Shaping a nanobody against the HopJ type III effector protein

This site on HopJ mixes nonpolar side chains with charged ones, spread over helices and the loops between them. A binder has to cover the greasy parts while compensating any polar group that it strips of water.

HopJ sequence: MAQALLEQLKNGQAKFADVMSYIEQHYTHTPTAFQNGAQHNASTENQGSAKVFSFAQLNGLNPEDTLALFAEHYAVVLATPESTDHQNIRQFMQHGWQGIKFEGQALAAK

Starting nanobody: QVQLVETGGGLVQAGGSLRLSCAASGRNLSDFVIAWFRQAPGTEREFVALILRNDRTFYADSVKGRFVISRDNDKNMAYLQMNSLKSEDTAIYYCGALDKKDLFGRKFRFKSGYWGQGTQVTVSS

Predicted starting complex, target first:
């Protein structure tokens, strides 16, 4: 499941919208609050990040492959090291899986 | 430790092309995200292009369609092909390399990677 998506990202073909579509095709999303390092995300916030992190966790992805799922947004972070945008990406780079805590189940396989 | 040396800069007419090279020694570039930044006098250093470890590339809007970043891991080289050059492309160009310890496990910062001394590109109109 995850391997085909990762291959598309490695080949430079997939954008973040494609990652979102892939997750939504295979999982039912429930808006869910989660902590990511210093960033608290309410169930009404950053649910694209909730989908990425939940999907990556369910599929056993390491941190590097997880960040690849953010596609062009990860590249923006790398290009702008001094910025404070995309806090979920920046926090995950710093804290990894140890900083992630969901308050419920964000994704359920279909 | 990795050392990076940029070459290929110089004086070029507007509309012309240059190819910058970034030679690495000490470690394999395959372990790094490679980026090019540039800085004109009196400005902050500006992102130009990057290539991820999986070879996915990204460009600043100002250079998209004109510049191509690439690398040759066998030669331990990275490149920036610059086409259709404009006077606003005049700057010192820096090659940078960021590995896992520069990207993960600590707060990501501009200075955490390895950088070359830069090469001057001057575009005359």
């Amino acid at each position: 499941m995850a391997q085909a998506l990762l291959e598309q990202l490695k080949n430079g073909q997939a954008k973040f919208a494609d990652v979102m579509s892939y997750i939504e095709q295979h999982y039912t999303h429930t808006p869910t609050a989660f902590q990511n390092g210093a960033q608290h995300n309410a169930s009404t916030e950053n649910q694209g990040s909730a989908k990425v992190f939940s999907f990556a966790q369910l599929n056993g992805l390491n941190p590097e492959d997880t960040l690849a799922l953010f596609a062009e947004h990860y590249a923006v972070v790398l290009a702008t090291p001094e910025s404070t945008d995309h806090q979920n990406i920046r926090q995950f780079m710093q804290h990894g899986w140890q900083g992630i805590k969901f308050e419920g189940q964000a994704l359920a396989a279909k | 430790q990795v050392q990076l040396v940029e070459t290929g800069g110089g004086l070029v007419q507007a509309g012309g092309s240059l190819r910058l090279s970034c030679a690495a020694s000490g470690r394999n570039l395959s372990d790094f995200v490679i980026a090019w930044f540039r800085q004109a006098p009196g400005t902050e250093r500006e992102f130009v292009a990057l290539i991820l470890r999986n070879d996915r590339t990204f460009y600043a809007d100002s250079v998209k369609g004109r510049f191509v970043i690439s690398r040759d891991n066998d030669k331990n080289m990275a490149y920036l092909q610059m086409n259709s050059l404009k006077s606003e492309d005049t700057a010192i160009y820096y090659c940078g390399a960021l590995d896992k310890k520069d990207l993960f496990g600590r707060k990501f910062r501009f200075k955490s990677g390895y950088w070359g001394q830069g090469t001057q590109v001057t575009v005359s109109s």

At the outset, the nanobody's CDR2 loop meets target residues including Lys10, Glu64 and Ala75, its framework covers target Ala79, and its CDR3 loop reaches target Leu67, Pro81 and Met93. All structures and outcomes here come from computation, with nothing measured at the bench.

1. Problem: What does S112Y do in CDR3? Solution: Predicted affinity rises sharply. Ser112 has no lasting partner, whereas Tyr112 hydrogen-bonds to the backbone of target Leu78 and rests against target Pro81. Tyrosine probably spans a gap that serine cannot, offering a ring to the proline and a hydroxyl to the main chain. This mutant becomes the working design.

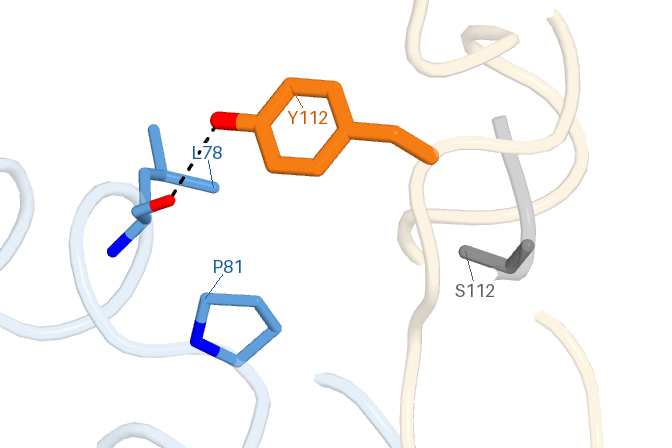
S112Y beside target Leu78 and Pro81, with the old side chain gray, the new one orange and target residues blue. Here and below, any dashes link polar atoms that lie close in one sampled model; some don't hold up in repeat predictions, and the text doesn't count them.

2. Problem: How does F104Y, also in CDR3, fare? Solution: It ranks far worse. Phe104 lies against target Pro63, Glu64 and Leu67, but Tyr104 only grazes the surface, and binder Lys107 loses its backbone hydrogen bond to target Gln94. The added hydroxyl may be hard to accommodate on this largely nonpolar patch.

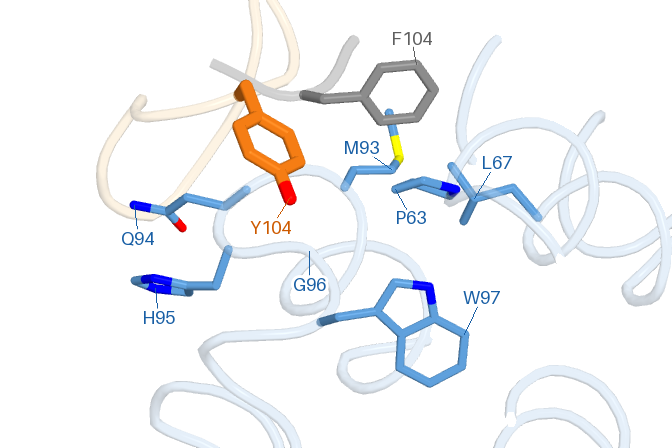
F104Y with target Pro63, Leu67, Met93 and Gln94.

3. Problem: What happens with F58Y/F104Y? Solution: Predicted binding is much weaker. In CDR2, Tyr58 keeps target Ala71 and Ala75 but lets go of target Glu72. Tyr104 retains the old ring's partners and adds target Met93, while binder Lys107 again loses its bond. These modest shifts hardly explain so large a drop.

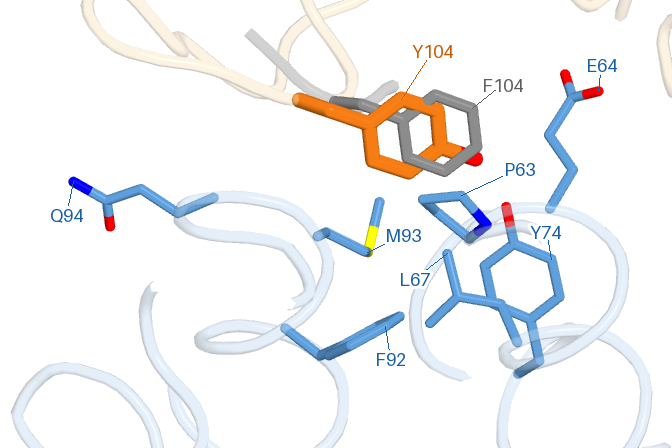
F104Y among target Pro63, Glu64, Leu67 and Met93.

4. Problem: What is the effect of R106G/K107R in CDR3? Solution: The mutant comes out ahead in the prediction. Arg106 only brushes target Gln94, whereas Gly106 hydrogen-bonds to it through the main chain; Arg107 gives up the bond that Lys107 makes there. Binder Leu103 also gains target Met93, and binder Phe104 gains target Phe92. Glycine's flexibility may let the loop settle closer, though neither substitution is tested alone. Both join S112Y in the working design.

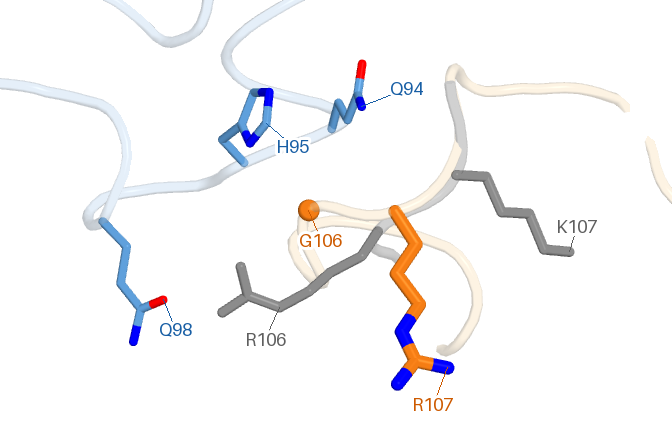
R106G/K107R near target Gln94 and His95.

5. Problem: Where does R109P leave the design? Solution: It ranks worse. Arg109 in CDR3 forms a salt bridge with target Glu82 and a hydrogen bond to the backbone of target Pro81. Proline, with neither a charge nor a donor, merely skims target Pro81, and the missing polar links are a likely cause.

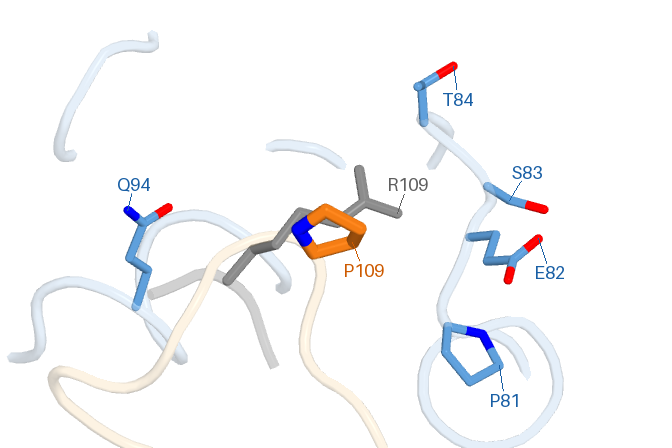
R109P beside target Pro81 and Glu82.

6. Problem: How does F104Y/G105L compare? Solution: Predicted affinity falls steeply. Both CDR3 positions keep their main-chain hydrogen bonds, but Tyr104 loses target Phe92, and neighbouring Gly106 sheds a bond to target Gln94. The hydroxyl, the leucine's bulk or both may disturb the loop's fit.

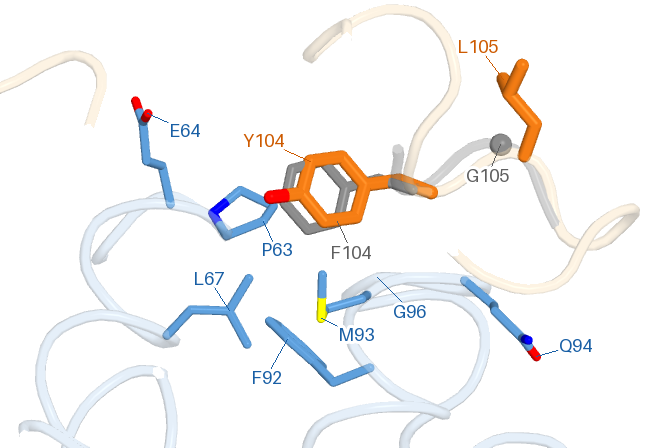
F104Y/G105L with target Pro63, Phe92, Met93 and Gln94.

7. Problem: What does F104Y alone do now that the loop carries Gly106 and Arg107? Solution: It is predicted to diminish binding. Phe104 nestles among target Pro63, Leu67, Phe92, Met93 and Gly96. Tyr104 keeps only its packing against target Pro63 and its main-chain bond to target Met93. A penalty in both versions of the loop suggests that this patch prefers a ring without a polar tip.

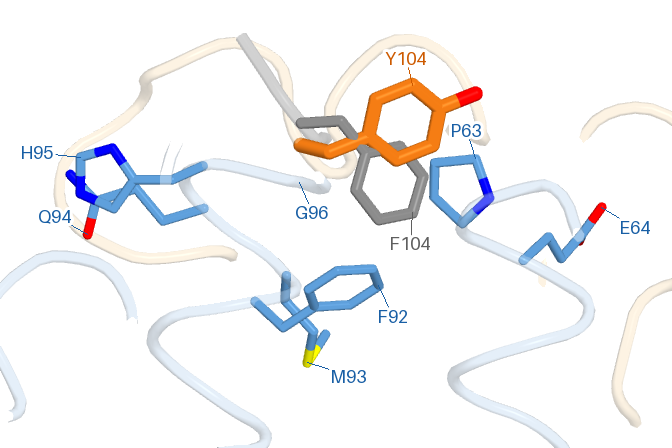
F104Y near target Pro63, Phe92, Met93 and Gly96.

8. Problem: What follows from F110L in CDR3? Solution: The mutant comes out far behind in the prediction. Leucine touches the same target residues as phenylalanine, namely Val77, Leu78, Pro81 and Met93, so its partners alone do not explain the result. Elsewhere, binder Phe37 loses target Pro81 and binder Phe104 loses target Phe92. Perhaps the broad ring fills the space better and braces its neighbours.

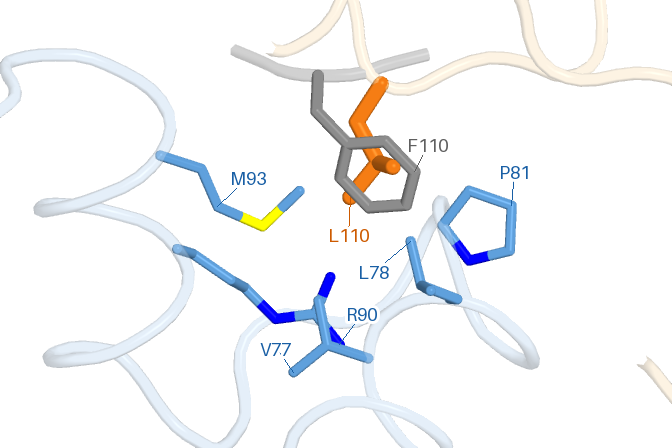
F110L among target Val77, Leu78, Pro81 and Met93.

9. Problem: How does L52T/F104Y turn out? Solution: It ranks far worse. Leu52 in CDR2 leans on target Tyr74, a contact that the shorter, more polar threonine lacks. Tyr104 holds on to target Met93 alone and loses its main-chain bonds. Nonpolar contact thins in both loops, and either substitution could contribute.

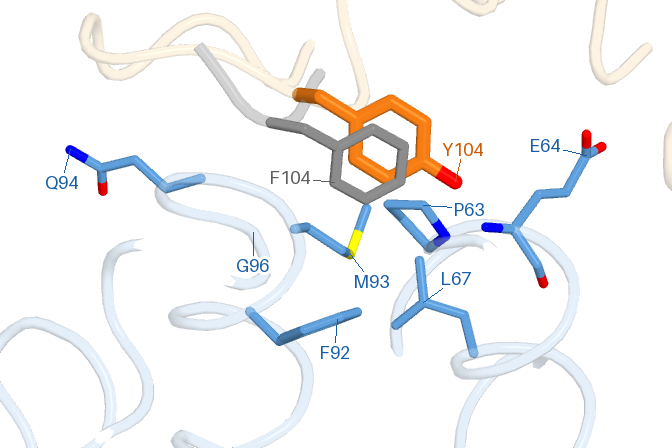
F104Y with target Pro63, Leu67, Phe92 and Met93.

10. Problem: What comes of N54G/G106A? Solution: Predicted binding is far weaker. In CDR2, Asn54 lies against target Lys10, which glycine scarcely reaches. In CDR3, Ala106 lacks the hydrogen bonds that Gly106 makes to target Gln94. Even a methyl group might alter the loop's shape, but its effect cannot be separated from the loss of Asn54.

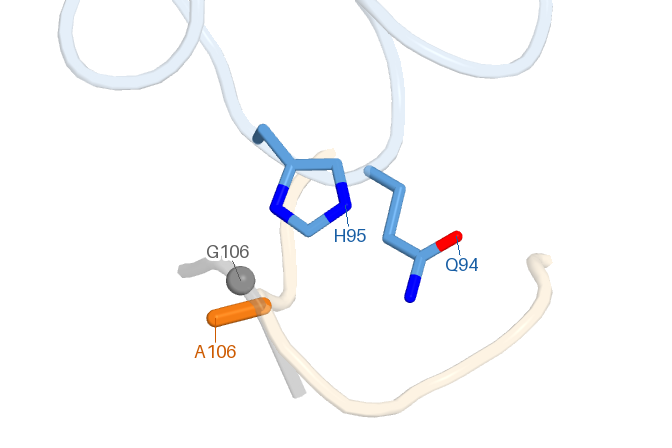
G106A beside target Gln94 and His95.

11. Problem: What does R56Y do in CDR2? Solution: Predicted affinity falls a long way. Arg56 hydrogen-bonds to the backbone of target Leu9 and Ala14. Tyr56 bonds to target Asp65 instead and adds packing against target Leu6 and Ala68, while binder Asn54 and Phe58 lose contacts. The new partners apparently cannot replace arginine's long, flexible reach to main-chain carbonyls.

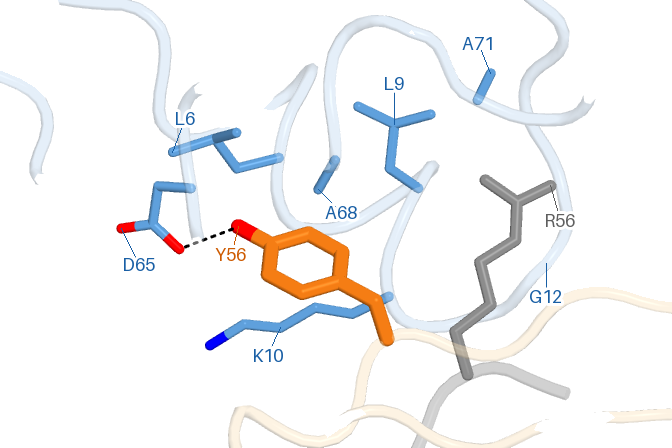
R56Y among target Leu6, Leu9, Lys10, Asp65 and Ala68.

12. Problem: How does the design respond to Y112F? Solution: It ranks far worse. Without the hydroxyl, this CDR3 residue cannot bond to the backbone of target Leu78, and its ring slips off target Pro81. Framework Phe37 also loses target Ala79 and Pro81. Since serine and phenylalanine both trail tyrosine, the position seems to need reach and a hydroxyl together.

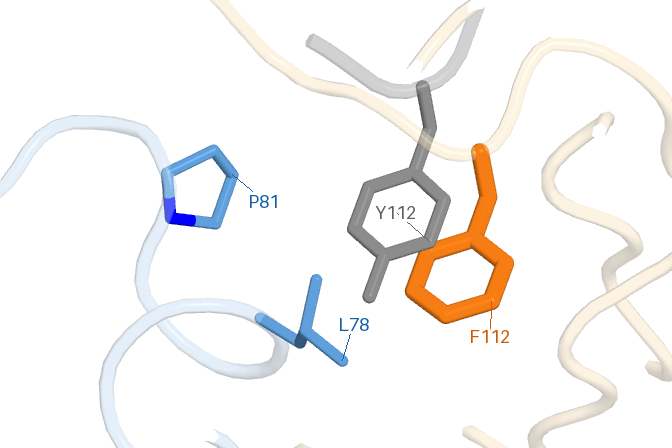
Y112F beside target Leu78 and Pro81.

13. Problem: What is the result of L103V/F104E in CDR3? Solution: The pair is predicted to diminish binding greatly. Val103 still meets target Met93, as leucine does, but Glu104 abandons the ring's nonpolar patch. Binder Gly105 and Gly106 lose their bonds to the backbone of target Gln94. The cost of burying a carboxylate is a plausible cause, although the valine may share responsibility.

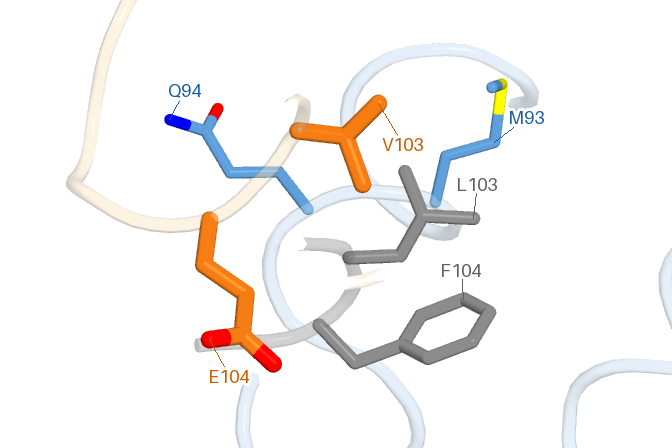
L103V/F104E near target Met93 and Gln94, with the old binder laid onto the new pose.

14. Problem: How does L103M/R109G fare in the same loop? Solution: It comes out far behind in the prediction. Met103 makes only glancing contact with target Met93, where leucine packs. Gly109 lacks arginine's links to target Pro81 and Glu82, and binder Phe104 loses some of its contacts too. Together the substitutions may loosen CDR3.

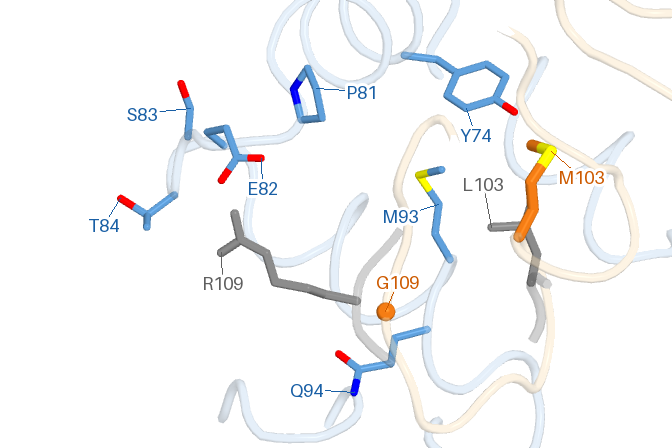
L103M/R109G with target Tyr74, Pro81, Glu82 and Met93.

15. Problem: What does F58Y do by itself? Solution: Predicted binding is weaker. Either ring covers target Ala71, Glu72 and Ala75, so the local contacts offer no clear reason. Farther off, binder Phe104 loses its bond to target Gln94 and binder Arg109 switches backbone partners, which may reflect a shifted pose.

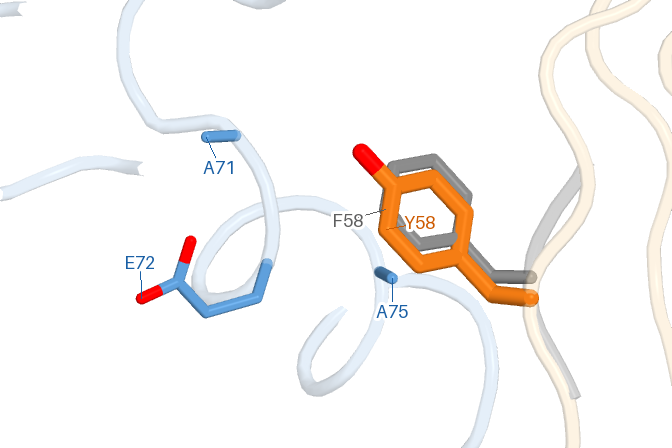
F58Y beside target Ala71, Glu72 and Ala75.

16. Problem: What happens with G106Y in CDR3? Solution: The mutant ranks worse. Tyr106 adds a hydrogen bond to the backbone of target Arg90 and lies against target Met93 and Gln94, but loses glycine's bond to the latter's main chain. Binder Leu103 and Phe104 part from target Met93 and Phe92, respectively. The large ring seems to gain its contacts at the expense of the loop's fit.

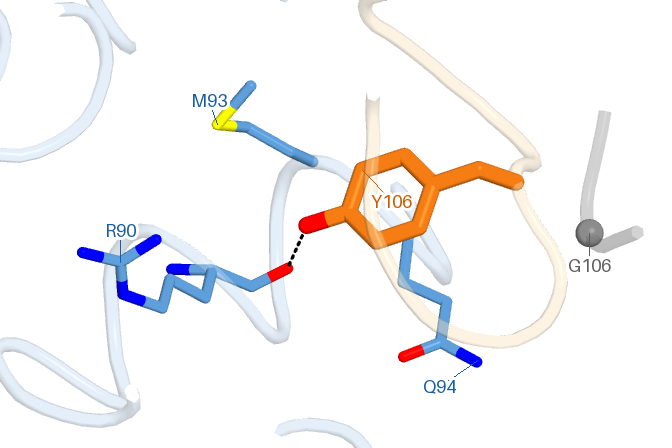
G106Y near target Arg90, Met93 and Gln94, with the old binder laid onto the new pose.

The best design overall is S112Y/R106G/K107R. It ranks far better than the starting nanobody, and its interface is modelled with confidence.

Final sequence: QVQLVETGGGLVQAGGSLRLSCAASGRNLSDFVIAWFRQAPGTEREFVALILRNDRTFYADSVKGRFVISRDNDKNMAYLQMNSLKSEDTAIYYCGALDKKDLFGGRFRFKYGYWGQGTQVTVSS

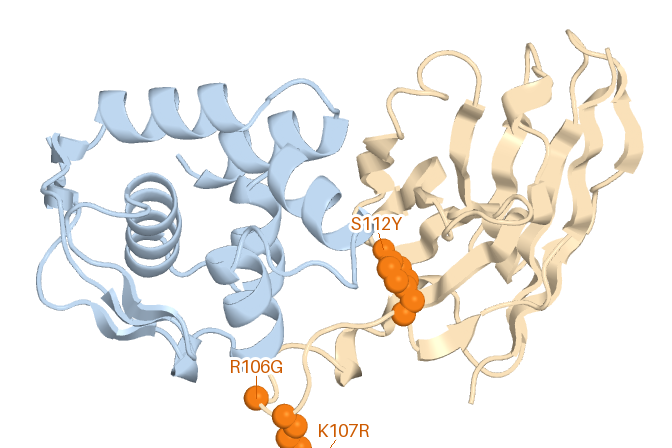
The whole final complex, with the target pale blue, the binder pale orange and the side chains changed by S112Y/R106G/K107R as orange spheres.

Against HopJ, the predictions favor aromatic rings on the nonpolar patches, supported by hydrogen bonds to the target's backbone. In CDR3, that means Phe104 against target Pro63, Leu67, Phe92 and Met93, Phe110 over target Val77, Leu78 and Pro81, and Tyr112 bonding to target Leu78. They also favor glycines at binder positions 105 and 106, where the main chain meets target Gln94, and Arg109 opposite target Glu82. In CDR2, they prefer Arg56 reaching the backbone of target Leu9 and Ala14, with Phe58 covering target Ala71 and Ala75.

On the binder, the predictions disfavor a hydroxyl on the ring at 58 or 104, leucine in place of the ring at 110, loss of the hydroxyl at 112, bulk at 106, and replacement of Arg56 or Arg109. A charge at 104 and bulk at 105 also look unfavorable, though each appears only alongside another substitution.